The target is ribonuclease HII from a Pseudomonadota bacterium.

Target sequence: MKAYKLSLFDESQLVNKIICGIDEVGRGPLAGPVVASAVVLPEGFFLPEIKDSKKLNSKKISELAQLIKFVAVSYSLGFRDNKFIDDTDILTATFYSMADAVNSLSVKPDIVLIDGNQENPFIKNILQKAVIKGDSKVIAISAASIIAKDFRDKLMIEYSKKYPQYGFEKNMGYGTKYHRDAIKRYGICEIHRKSFLKDLLIEENRLFE

Starting minibinder: MKKKFTKKEKKKLKKKFKKEFKKLKKKGKKFTSMDELLLESLLNILAAGGEPSPALKERYEKMPEEVRKRFEEILEEVR

All structures and effects here come from computational predictions of the binding interface, not from measurements.

In the first step, the K10R variant keeps the predicted binding strength of the parent sequence, the best design so far. Neither lysine nor arginine makes steady contact with the target from this spot on binder helix 1, and the charge is unchanged. K10 stays.

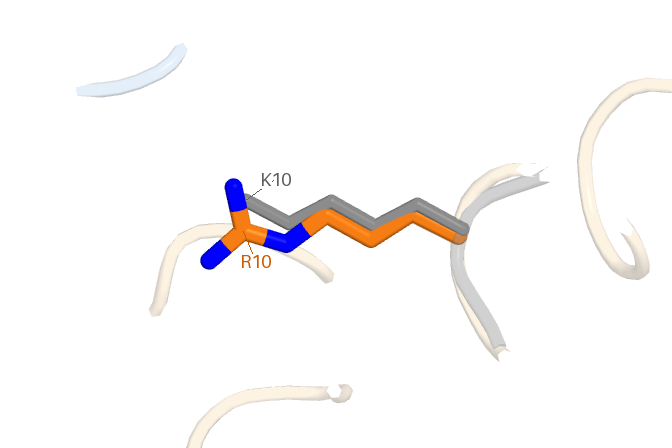
K10R with the old binder laid onto the new pose and no target residue near enough to draw; close-ups show old side chains in gray, new ones in orange and target residues in blue. Here and below, any dashes link polar atoms that lie close in one sampled model; the text counts only contacts that most of the models share.

Applied to this binder, N44D+I45M is predicted to be highly detrimental. In the parent's helix 2, N44 hydrogen-bonds to the backbone of target F46, and I45 rests against target P42 and F45. The variant cannot be placed reliably on the target. Aspartate lacks asparagine's side-chain hydrogen-bond donor, and methionine is floppier than isoleucine, so either could be responsible.

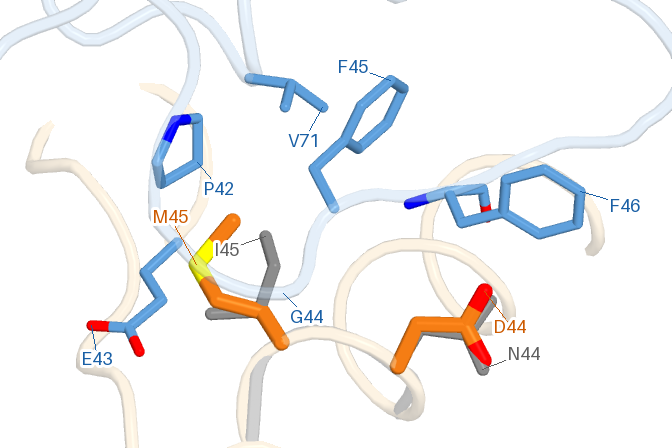
N44D+I45M laid onto the earlier pose, near target P42, F45, F46 and V71.

With L37A, the modelled binder appears to hold the target less tightly. Leucine reaches from helix 2 to target E63 and L67, while alanine reaches only L67. The pose shifts, binder S33 loses its hydrogen bond to target E63, and binder E40 moves away from target L47 and E49. Leucine's bulk probably helps seat this end of the helix.

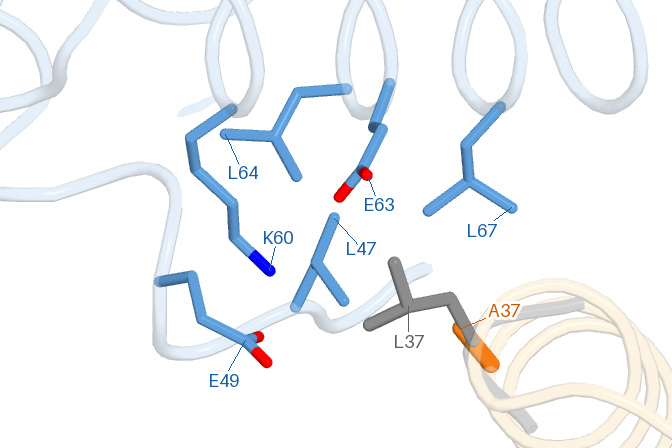
L37A with target L47, E63, L64 and L67.

S41L, also in binder helix 2, greatly weakens predicted binding. Serine sits against target F45, and leucine adds target L67 and V71, while binder A48 picks up target E43. However, the S33 hydrogen bond to target E63 disappears, along with the contacts from binder L37 to target E63 and binder E40 to target L47. My reading is that leucine is too big here and gains its own contacts at its neighbors' expense.

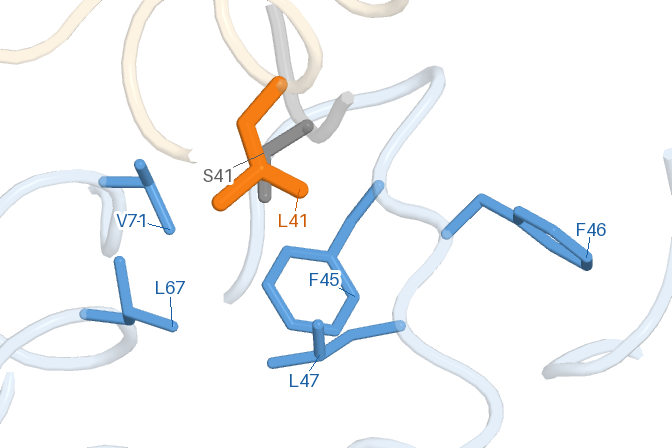
S41L with target F45, L47, L67 and V71.

Against the target, the L38F+R59I variant is predicted to perform far worse than the parent sequence. Position 38 in helix 2 still touches target L67 and F70, and position 59 in helix 3 still touches F70. But the pose moves, binder S33 and L37 let go of target E63, and the backbone hydrogen bond between binder L56 and target F70 breaks. The new shapes may fit poorly around F70, though this step cannot separate their effects.

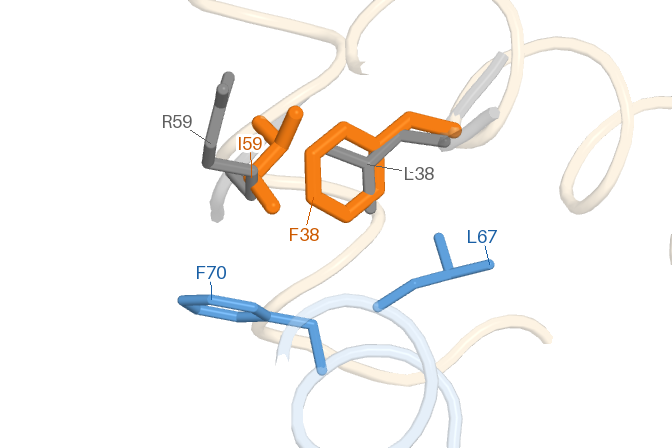
L38F+R59I with target L67 and F70.

It would seem that K4Q+L37F leaves predicted affinity much lower. Binder K4, in a loop, only grazes target E43, whereas L37 lies against target E63 and L67. No trustworthy pose emerges for the variant. I suspect the ring crowds a leucine-sized space, but K4Q cannot be ruled out.

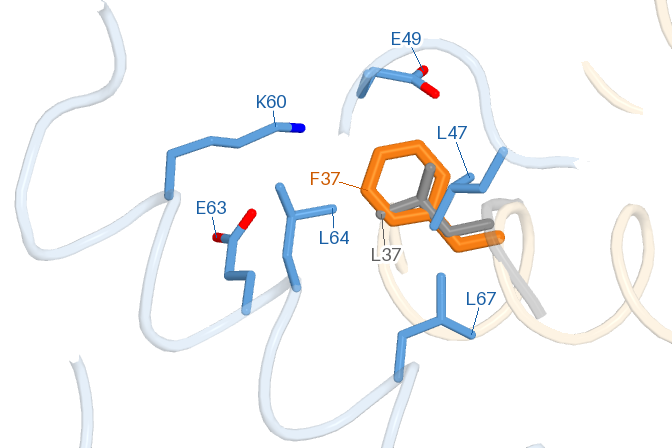
L37F with target L47, E63, L64 and L67.

The modelled interaction made by the R59F variant loses strength against the parent sequence. Like arginine, phenylalanine lies against target F70. Pairing aromatic rings can be favorable, but here binder L56 loses its backbone hydrogen bond to F70, and binder L37 loses touch with target E63. A rigid ring may accommodate F70 less easily than a flexible chain does.

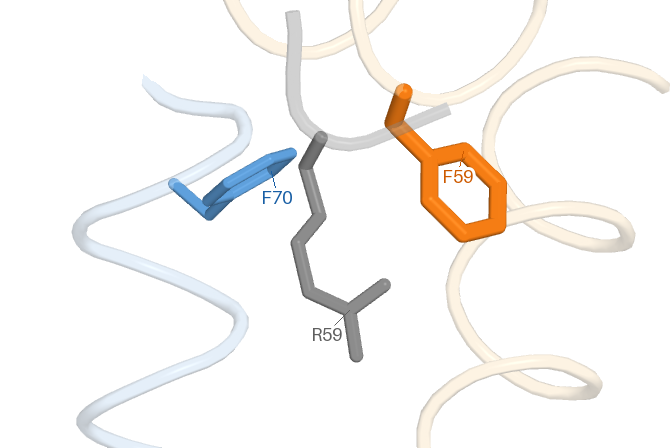
R59F with target F70.

L56V is predicted to be strongly detrimental to binding. This helix 3 residue keeps its contact with target V71 but loses its backbone hydrogen bond to target F70. Binder L38 and R59 also come off F70, and a new contact between binder S41 and target L47 does not compensate. Valine is shorter and branches right next to the backbone, which plausibly changes how the helix settles.

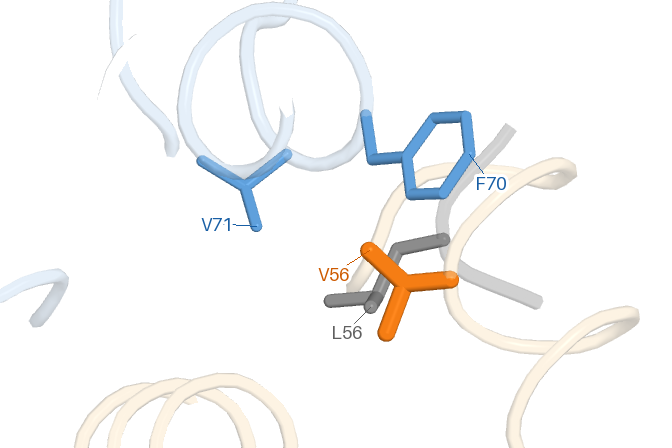
L56V with target F70 and V71.

With L56I+R59Q, the binder appears to bind far less tightly in the prediction. Both parent residues engage target F70, with L56 also touching V71, and the variant has no dependable pose. Isoleucine branches next to the backbone just as valine does, so position 56 is a reasonable suspect, although the pair does not prove it.

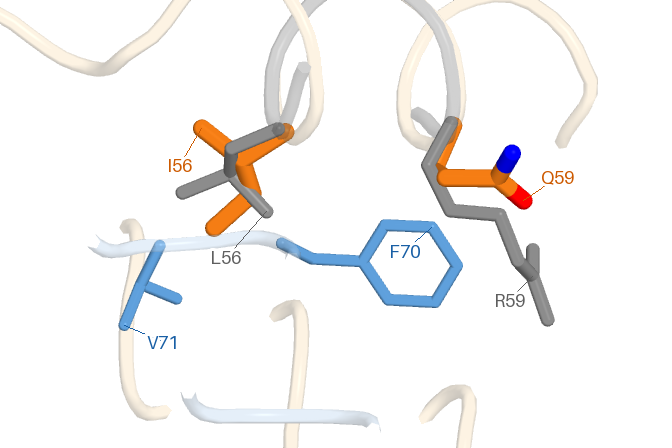
L56I+R59Q with target F70 and V71.

E51L+S53V, in the loop between binder helices 2 and 3, weakens computed binding. Position 51 only brushes target P42 either way. At 53, serine's hydrogen bond to the backbone of target F70 gives way to valine's nonpolar contacts with target V71 and V73. That looks like a poor trade, though E51L may contribute too. The starting design is still the parent.

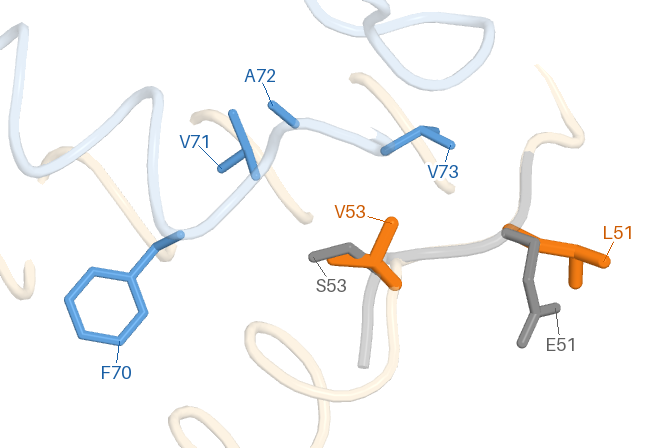
E51L+S53V with target F70, V71, A72 and V73.

The N44H+R59Q variant is predicted to perform better than the parent sequence. Histidine preserves the hydrogen bond to the backbone of target F46 and also lays its ring against that residue. Glutamine, like arginine, stays against target F70. The added F46 contact is a tempting explanation, but neither mutation is tested alone. Both carry forward into the new parent, and glutamine's presence here adds to the suspicion that L56I caused the earlier trouble.

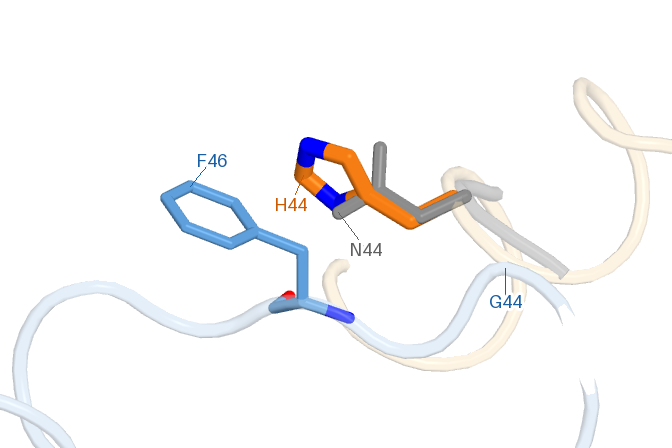
N44H with target G44 and F46, the old binder laid onto the new pose.

It would seem that E72T leaves predicted affinity about where it was. Neither residue has a lasting target contact from this position on binder helix 4, so removing the charge apparently matters little. The parent keeps E72.

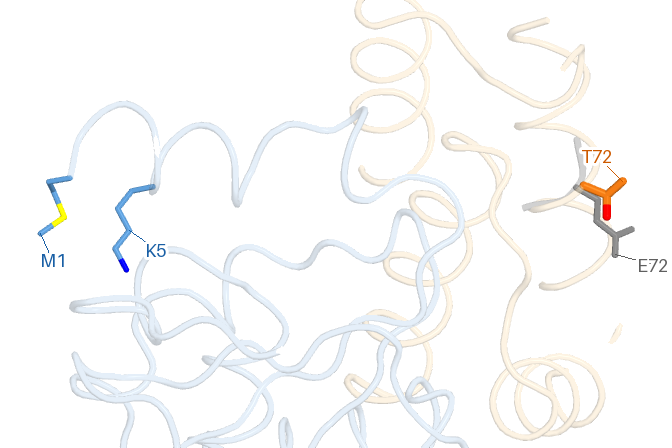
E72T with target M1 and K5.

The Y60F variant roughly matches the computed binding strength of the parent sequence. Although it directly follows Q59 in binder helix 3, position 60 makes no steady target contact with or without its hydroxyl. Y60 is retained.

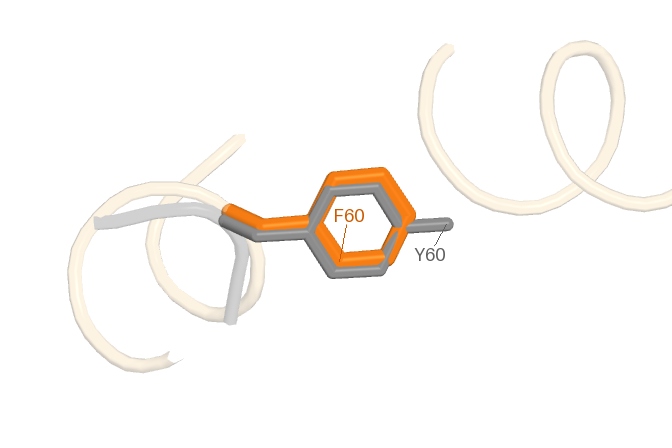
Y60F with the old binder laid onto the new pose and no target residue near enough to draw.

Applied to this binder, S53T is predicted to be beneficial. Threonine keeps the loop's hydrogen bond to the backbone of target F70 and adds contact with target V73, presumably through its extra methyl group. Valine has nearly the same shape and also reaches V73, but it has no hydroxyl, whereas threonine can do both jobs. S53T joins the parent sequence.

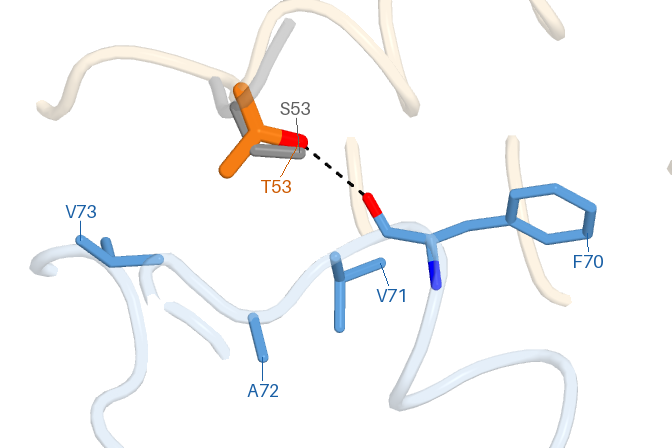
S53T with target F70, V71, A72 and V73.

With H44Y, the modelled binder appears to grip the target less tightly. In the current parent, H44 leans on target F46, though its earlier hydrogen bond is no longer evident, and tyrosine leans there too. Binder K14 gains a contact with target P48 and a salt bridge to target E49, while binder T53 loses target V73. The larger ring may tilt the binder, but the contacts do not clearly explain the net loss. H44 stays.

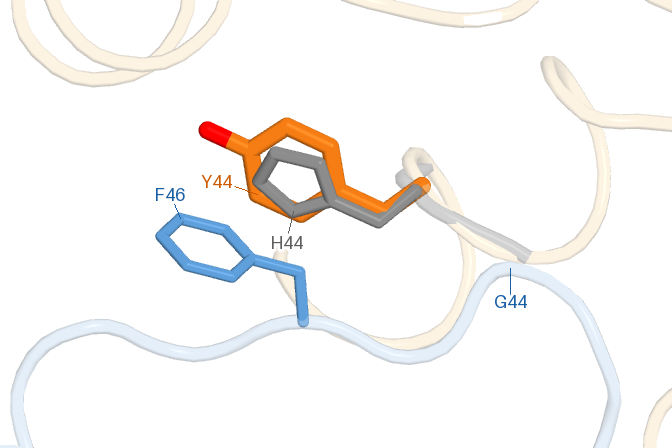
H44Y with target G44 and F46.

The best design overall carries N44H+S53T+R59Q. It is predicted to bind far better than the starting design, and its interface is modelled with confidence.

Final sequence: MKKKFTKKEKKKLKKKFKKEFKKLKKKGKKFTSMDELLLESLLHILAAGGEPTPALKEQYEKMPEEVRKRFEEILEEVR

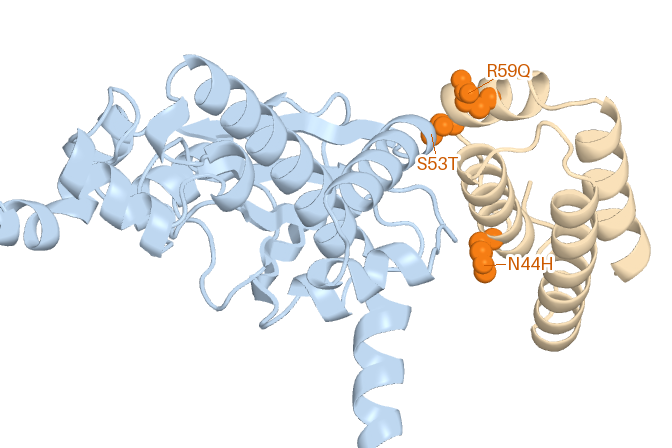
The final complex, with the target in pale blue, the binder in pale orange and side chains that differ from the start as orange spheres.

For this target, the predictions favor a closely fitted nonpolar face held in place by hydrogen bonds. Binder M34, L37 and L38 cover the target helix around L67, while M34, L38, A55 and Q59 surround target F70 and L56 meets V71. Leucine is the preferred residue at 37 and 56, and every variant that replaces it with something smaller, aromatic or branched next to the backbone fares worse. At 59, flexible arginine or glutamine looks more suitable than phenylalanine. Along the target's P42 to L47 loop, the models favor a small residue at binder 41, retaining I45, and histidine over tyrosine at 44.

The hydrogen bonds worth preserving run from binder S33 to target E63, from binder T53 to the backbone of target F70, and from the binder L56 backbone to that same backbone. Position 53 does best with threonine, which combines a hydroxyl with a little nonpolar bulk. Binder E40 touches target L47 but sits near the like-charged E49, and whether changing it helps is untested. The mutations tried at binder 10, 60 and 72, which make no steady contact, offer no predicted gain. Above all, the predictions argue against extra bulk that wins new contacts while pulling the binder off target E63 or F70.